Interviewer: The target is starvation-inducible DNA-binding protein from Bacteroidota: MTINIGITEKNRKHITNELSKILADEFVLFTKTKKAHWNVEGIDFYEKHNFFEAQANQIDEFIDNIAERIRTLGHYTPASLKSYLELTQLAEPISKYDSQSLINALLADHEIIIIQLRRNINIFANDYDDPGTSDFITGLMKDHEKMAWFLRSLLK

The starting minibinder is: GLLSEEEKREFVKEINELAYNFLEGRGDFSLFEKYKKYIPPEILKEVKELLKKGDEYSVTAAAHILIKQINEQ

Predicted structure:
């Protein structure tokens, strides 16, 4: 089925390749946020257990939205753990389970995702003729920026 | 680029092990002679400074920088 939505197949392929890398990063971040949710220890356990759960739920929504945007643009989404590990820029190790260590690791993850999203905003709108996907990832970037603000606020 | 997709995957595995070792207090810089072939020296200097700090934020940030540089090869 030919897709006729005003974006060339070449450009849709470029966009979905970049979205696939972002999707992989979100899956790794989701997994690391669940790791924090499941494994946090300390006097502040209850608060941070619930906090990390809420952040994981928000990232789960990002994952679905990115995957469905890839589908909307006419390409299948990567959907295997192997492909996510091959595409991601995030490092997986976290070795300490106090809340401060977990928050610091997750903050670094959010920041690299924010930077990649910011770089792609102009590229998608201007180089690939897709202001719709540019607007979509602008929303993701702003949501990650707010999540990073919350993480920084918990580091005193 | 200078690296095949398989070579990039092997580098990323090494970078994850390097990050884990630094977080566990047993990291070293032995892999940096290998990194010099592919990664600009100013970036490697930044990465070394982050790894020397040794905290979770700094080691994670260092690993992300290395992975990004390798994937761009």
């Amino acid at each position: 089925m030919t897709i006729n939505i005003g974006i060339t197949e070449k450009n849709r392929k470029h966009i979905t390749n970049e979205l696939s890398k972002i999707l992989a990063d979100e899956f790794v971040l989701f997994t690391k946020t669940k790791k924090a949710h499941w494994n946090v220890e300390g006097i502040d356990f209850y608060e941070k257990h619930n906090f990390f759960e809420a952040q994981a739920n928000q990232i789960d929504e990002f994952i679905d939205n990115i995957a469905e945007r890839i589908r909307t643009l006419g390409h299948y989404t990567p959907a295997s753990l192997k492909s996510y590990l091959e595409l991601t820029q995030l490092a997986e190790p976290i070795s300490k389970y106090d809340s401060q260590s977990l928050i610091n690791a997750l903050l670094a993850d959010h920041e690299i995702i924010i930077i990649q999203l910011r770089r792609n905003i102009n590229i998608f709108a201007n180089d690939y003729d897709d202001p719709g996907t540019s607007d979509f990832i602008t929303g993701l970037m702003k949501d990650h920026e707010k999540m990073a603000w919350f993480l920084r606020s918990l580091l005193k | 680029g200078l690296l095949s997709e398989e070579e990039k995957r092997e580098f990323v595995k090494e970078i994850n092990e390097l990050a884990y070792n630094f977080l566990e207090g047993r990291g070293d810089f032995s892999l940096f002679e290998k990194y010099k072939k592919y990664i600009p020296p100013e970036i490697l200097k930044e990465v070394k400074e982050l790894l020397k700090k040794g905290d979770e934020y700094s080691v994670t940030a260092a690993a992300h920088i290395l992975i990004k540089q390798i994937n761009e090869q």

Designer: All structures and binding effects here come from computational prediction, not from laboratory measurement.

Interviewer: The first trial changes the binder's His64 to Ser and Ile67 to Asn. What happens?

Designer: Predicted affinity decreases, so the starting design remains the incumbent, our best so far. Both positions lie in helix 4. His64 hydrogen-bonds to the target's Asp109 and Ala91 backbone, while Ile67 rests against that Ala91. The replacements trade these contacts for backbone hydrogen bonds around target Gln89, apparently a poor exchange.

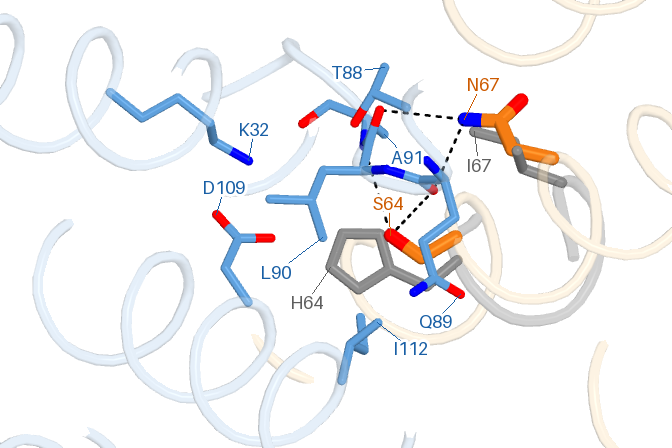
His64 to Ser and Ile67 to Asn near target Gln89, Ala91 and Asp109, with old side chains gray, new ones orange and target residues blue. The close-ups each come from a single predicted structure, whose polar contacts are dashed; the description keeps to bonds found in a majority of the models.

Interviewer: What about Leu23 to Asp with Tyr57 to Met?

Designer: The pair is expected to reduce affinity sharply, and no reliable pose emerges. Leu23, in helix 1, lies against target Pro93 and Ser95. Tyr57, in helix 4, covers target Asn104, Leu107 and Ala108 and hydrogen-bonds to Glu111, a bond methionine cannot reproduce. Either replacement could be responsible.

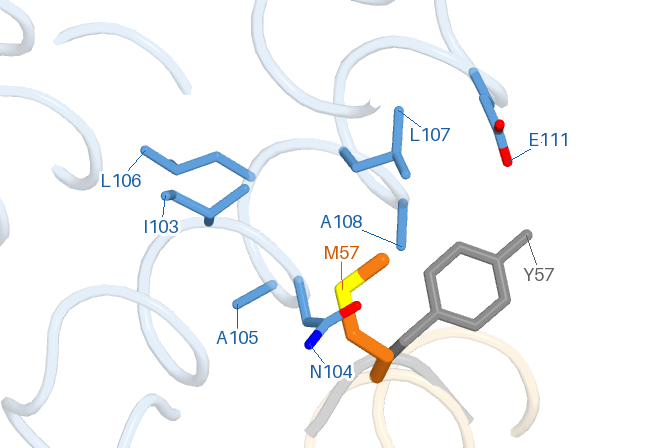
Tyr57 to Met, overlaid on the earlier pose, near target Leu107 and Glu111.

Interviewer: And Ala61 to Gly with Glu72 to Leu?

Designer: Predicted affinity is far lower, with the binder's placement uncertain. Leucine cannot keep Glu72's salt bridge to target Arg119. Ala61 only grazes target Ala108, but glycine may loosen helix 4.

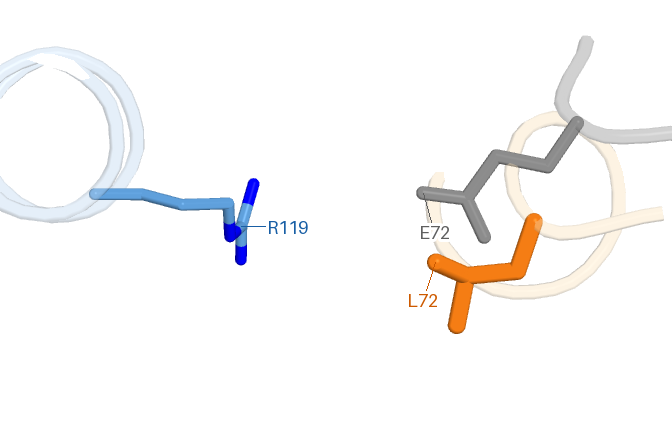
Glu72 to Leu beside target Arg119.

Interviewer: How does Glu56 to Met fare?

Designer: The modelled interaction gets weaker. Glu56, in helix 4, hydrogen-bonds to the backbone of target Ser95. Methionine adds contact with target Ile94 and Lys96, which seemingly fails to make up for losing that bond.

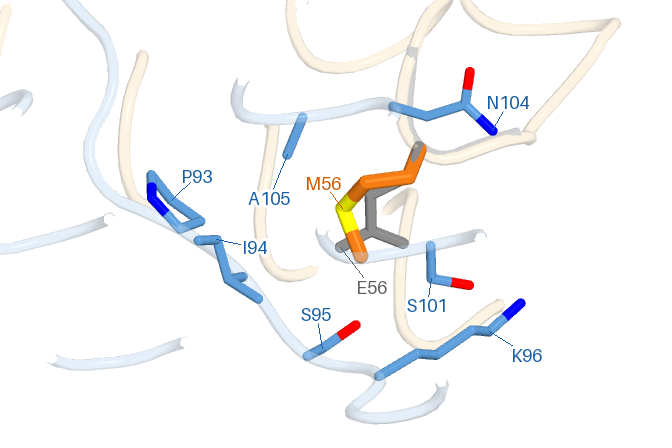
Glu56 to Met among target Ile94, Ser95 and Lys96.

Interviewer: What does Asn71 to Arg do?

Designer: It is predicted to bind more tightly and becomes the incumbent. Asn71, near the end of helix 4, hardly reaches target Thr88. Arginine hydrogen-bonds to the backbone of target Leu85, Glu86 and Thr88, where a helix gives way to a loop. Its long, positive side chain probably suits the carbonyl oxygens exposed there.

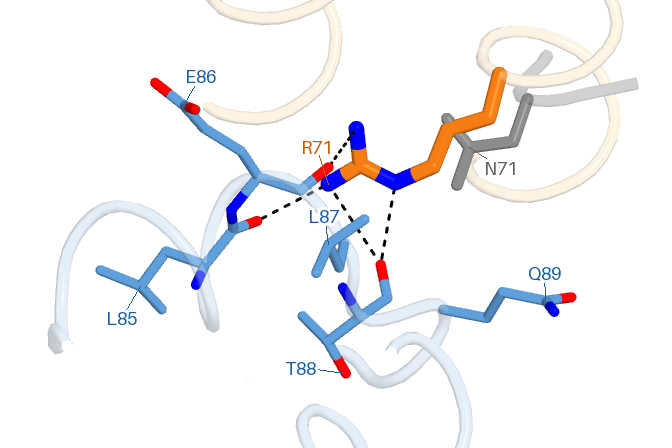
Asn71 to Arg beside target Leu85, Glu86 and Thr88.

Interviewer: Next, Thr60 to Glu with Ala63 to Ser?

Designer: Predicted affinity drops steeply, and the model cannot settle on a pose. In helix 4, Thr60 sits against target Ala108, and Ala63 brushes target Ala91. A larger, charged residue near target Asp109 may fit badly, though the serine could also contribute.

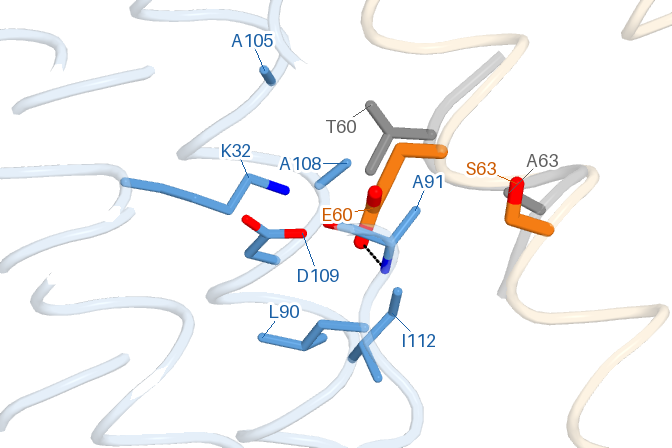
Thr60 to Glu and Ala63 to Ser near target Ala91, Ala108 and Asp109.

Interviewer: What comes of Leu23 to Gln with Lys68 to Gln?

Designer: Together they are expected to enhance affinity, and both join Arg71 in the incumbent. Gln23 keeps leucine's contact with target Pro93 while adding hydrogen bonds to the backbone of Pro93 and Ser95. In helix 4, Gln68 removes a positive charge near target Arg119, hydrogen-bonds to target Gln89 and touches Ile112. Binder Glu24 also gains a salt bridge to target Lys96. Both replacements look plausible, but their effects cannot be separated.

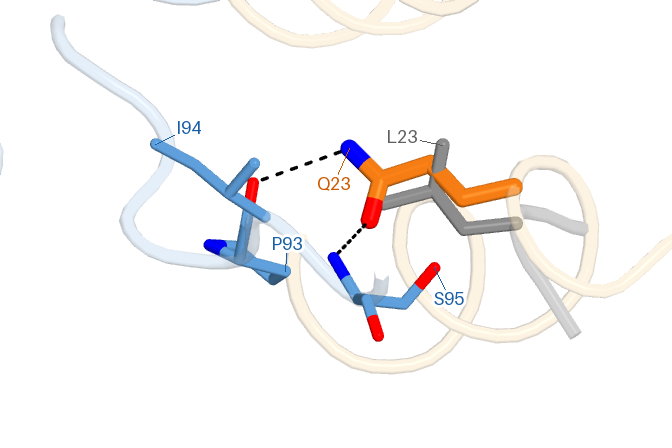
Leu23 to Gln beside target Pro93, Ile94 and Ser95.

Interviewer: And Asn16 to Met with Ala19 to Asn?

Designer: The modelled interaction gets much weaker, leaving no dependable pose. In helix 1, Asn16 hydrogen-bonds to the backbone of target Glu92, which methionine's side chain cannot mimic. Ala19 skims target Pro93, where asparagine might be crowded.

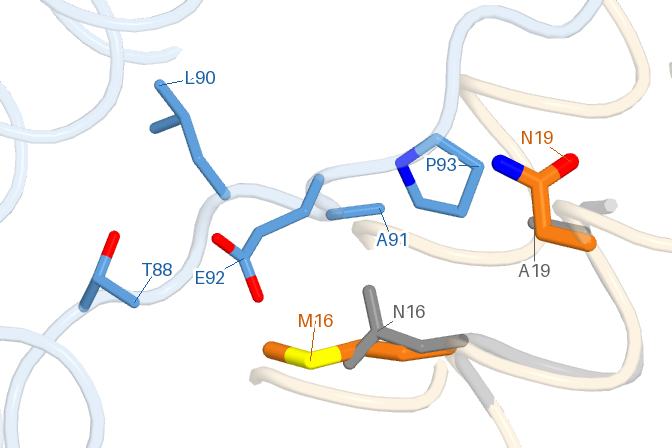
Asn16 to Met and Ala19 to Asn, overlaid on the earlier pose, near target Glu92 and Pro93.

Interviewer: What about Asn16 to Gln alone?

Designer: Predicted affinity is again far lower, and the pose is unresolved. Glutamine keeps the amide but is one carbon longer, suggesting that the bond to target Glu92 depends on precise reach.

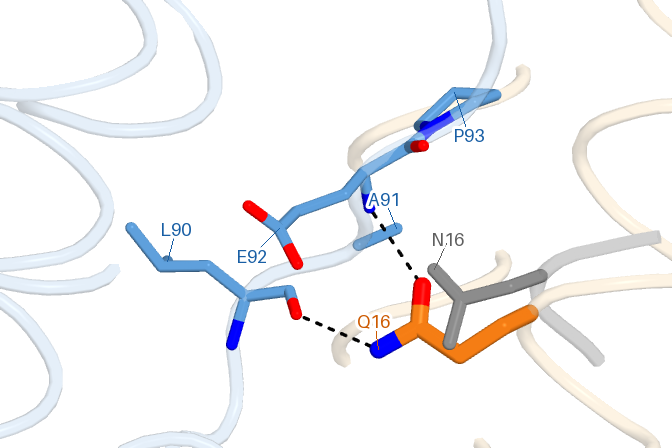
Asn16 to Gln beside target Glu92 and Pro93.

Interviewer: How does Glu56 to Lys do?

Designer: It is predicted to bind much more weakly, without a trustworthy pose. The reversed charge sits near target Lys96, so repulsion may compound the likely loss of the bond to target Ser95.

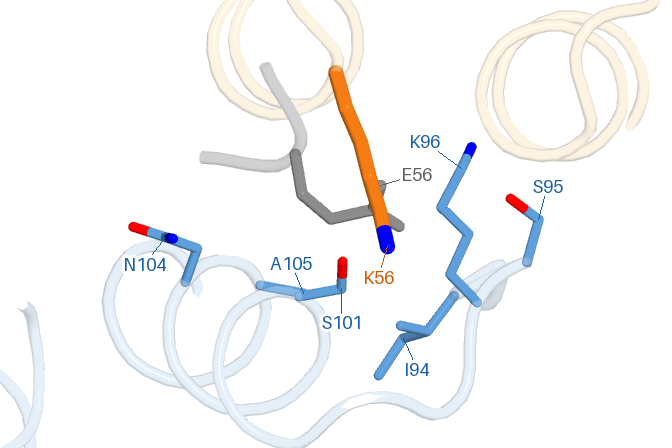
Glu56 to Lys, overlaid on the earlier pose, near target Ser95 and Lys96.

Interviewer: And Gln23 to Glu with Glu56 to Asp?

Designer: Predicted affinity decreases greatly. Glu23 still bonds to target Ser95 but loses target Pro93, perhaps because a carboxylate cannot donate a hydrogen bond to a backbone carbonyl. Asp56 gives up the Ser95 backbone, instead bonding to target Ser101 and forming a salt bridge with target Lys96, while binder Glu24 loses its own bridge to that lysine.

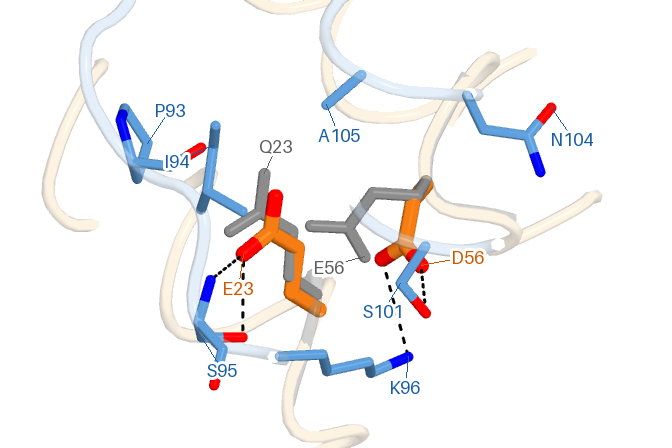
Gln23 to Glu and Glu56 to Asp around target Pro93, Ser95, Lys96 and Ser101.

Interviewer: What happens with Tyr57 to Asn?

Designer: It is expected to reduce affinity severely, and no convincing pose remains. Asparagine is probably too small to replace the ring's coverage of target Leu107 and Ala108 or to reach target Glu111.

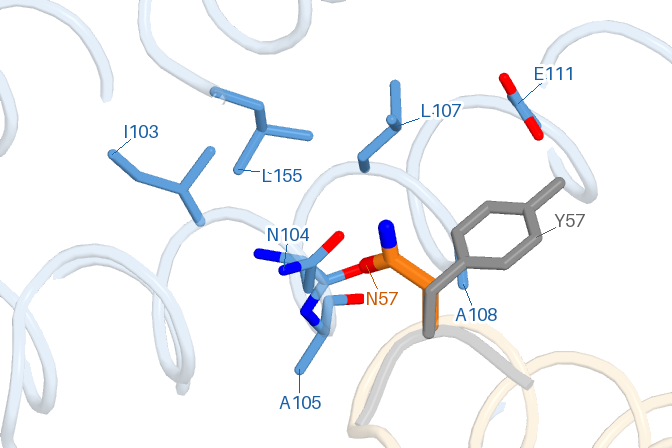
Tyr57 to Asn, overlaid on the earlier pose, near target Leu107, Ala108 and Glu111.

Interviewer: And Arg71 to Trp?

Designer: The modelled interaction gets far weaker. Tryptophan keeps the backbone bond to target Thr88 and leans on Gln89, but loses the bonds to Leu85 and Glu86. Helix 1 also sheds some contact with the target's loop. Bulk appears a poor substitute for arginine's spread of hydrogen-bond donors.

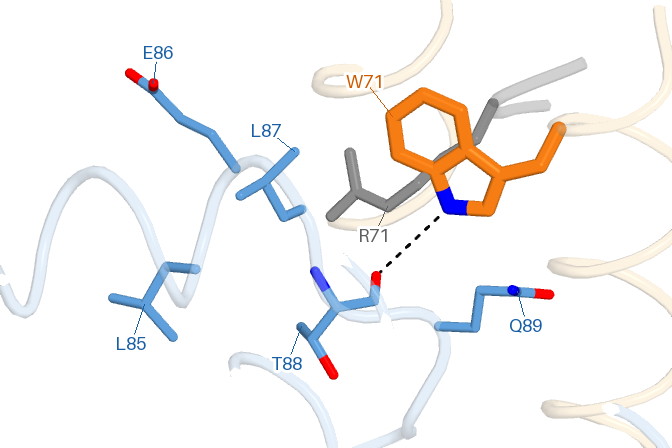
Arg71 to Trp beside target Leu85, Glu86, Thr88 and Gln89.

Interviewer: What does Glu56 to Leu give?

Designer: Much lower predicted affinity. Leucine touches target Ser101 and Ala105 but loses Ile94 and the Ser95 backbone bond. The salt bridge from binder Glu24 to target Lys96 also disappears, and the nonpolar contact seems insufficient compensation.

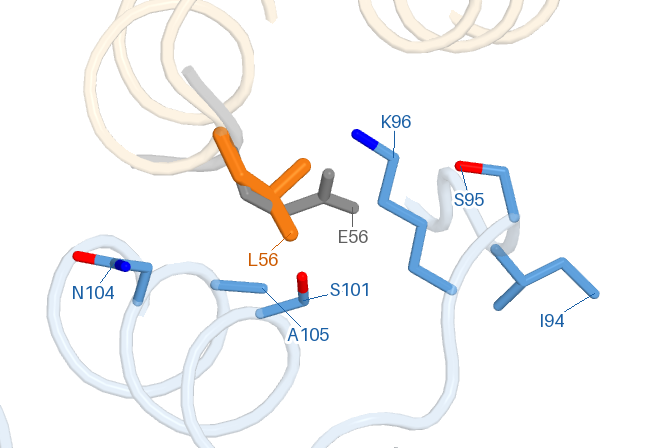
Glu56 to Leu near target Ser95, Ser101 and Ala105.

Interviewer: How about Glu56 to Ile with His64 to Asn?

Designer: Predicted affinity increases, and both enter the incumbent. Ile56 nestles against target Lys96, Ser101 and Ala105. The smaller Asn64 keeps histidine's hydrogen bonds to target Asp109 and the Ala91 backbone, along with contact to Leu90 and Ile112. Isoleucine forfeits the Ser95 bond just as methionine and leucine do, so the contacts do not readily explain the gain. Its branched shape may fit better, or Asn64 may supply the benefit.

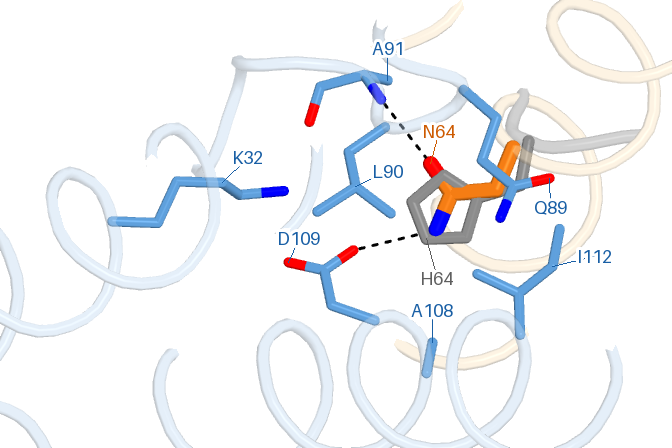
His64 to Asn among target Leu90, Ala91, Asp109 and Ile112.

Interviewer: And Tyr57 to Thr?

Designer: That variant is predicted to bind far more weakly. Threonine hydrogen-bonds to target Asn104 but no longer reaches Leu107, Ala108 or Glu111. Binder Ile56 and Gln68 lose contacts too, suggesting that the tyrosine helps seat helix 4.

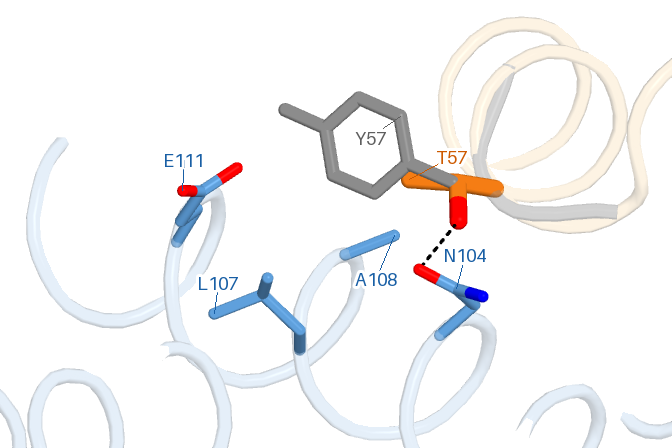
Tyr57 to Thr near target Asn104, Leu107, Ala108 and Glu111.

Interviewer: Which design is best overall?

Designer: The one carrying Leu23 to Gln, Glu56 to Ile, His64 to Asn, Lys68 to Gln and Asn71 to Arg. Its modelled interface is confident, and its predicted affinity is far higher than at the start.

Its sequence is: GLLSEEEKREFVKEINELAYNFQEGRGDFSLFEKYKKYIPPEILKEVKELLKKGDIYSVTAAANILIQQIREQ

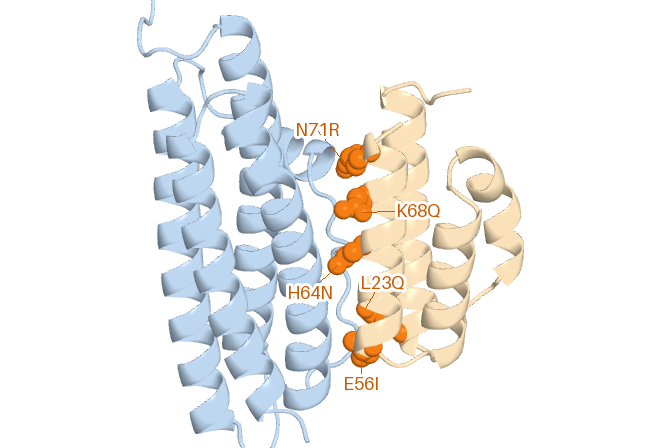
The final complex, with the target pale blue, the binder pale orange and side chains that differ from the start as orange spheres.

Interviewer: What does this target want from a binder?

Designer: The predictions favor polar side chains that reach its exposed backbone: Asn16 at target Glu92, Gln23 at target Pro93 and Ser95, and Arg71 at target Leu85, Glu86 and Thr88. Against the target's helix, they favor Tyr57's broad ring and hydroxyl, a compact Thr60, and a residue at 64 that bonds to both target Asp109 and the Ala91 backbone. Ile56, Asn64, Gln23 and neutral Gln68 are supported only as parts of paired replacements.

Salt bridges from binder Arg9 to target Glu86 and from binder Glu24 to target Lys96 flank the modelled interface. The predictions argue against lengthening Asn16, shrinking Tyr57, swapping Arg71 for tryptophan, putting lysine at 56, or assuming that any hydrophobic residue will serve there.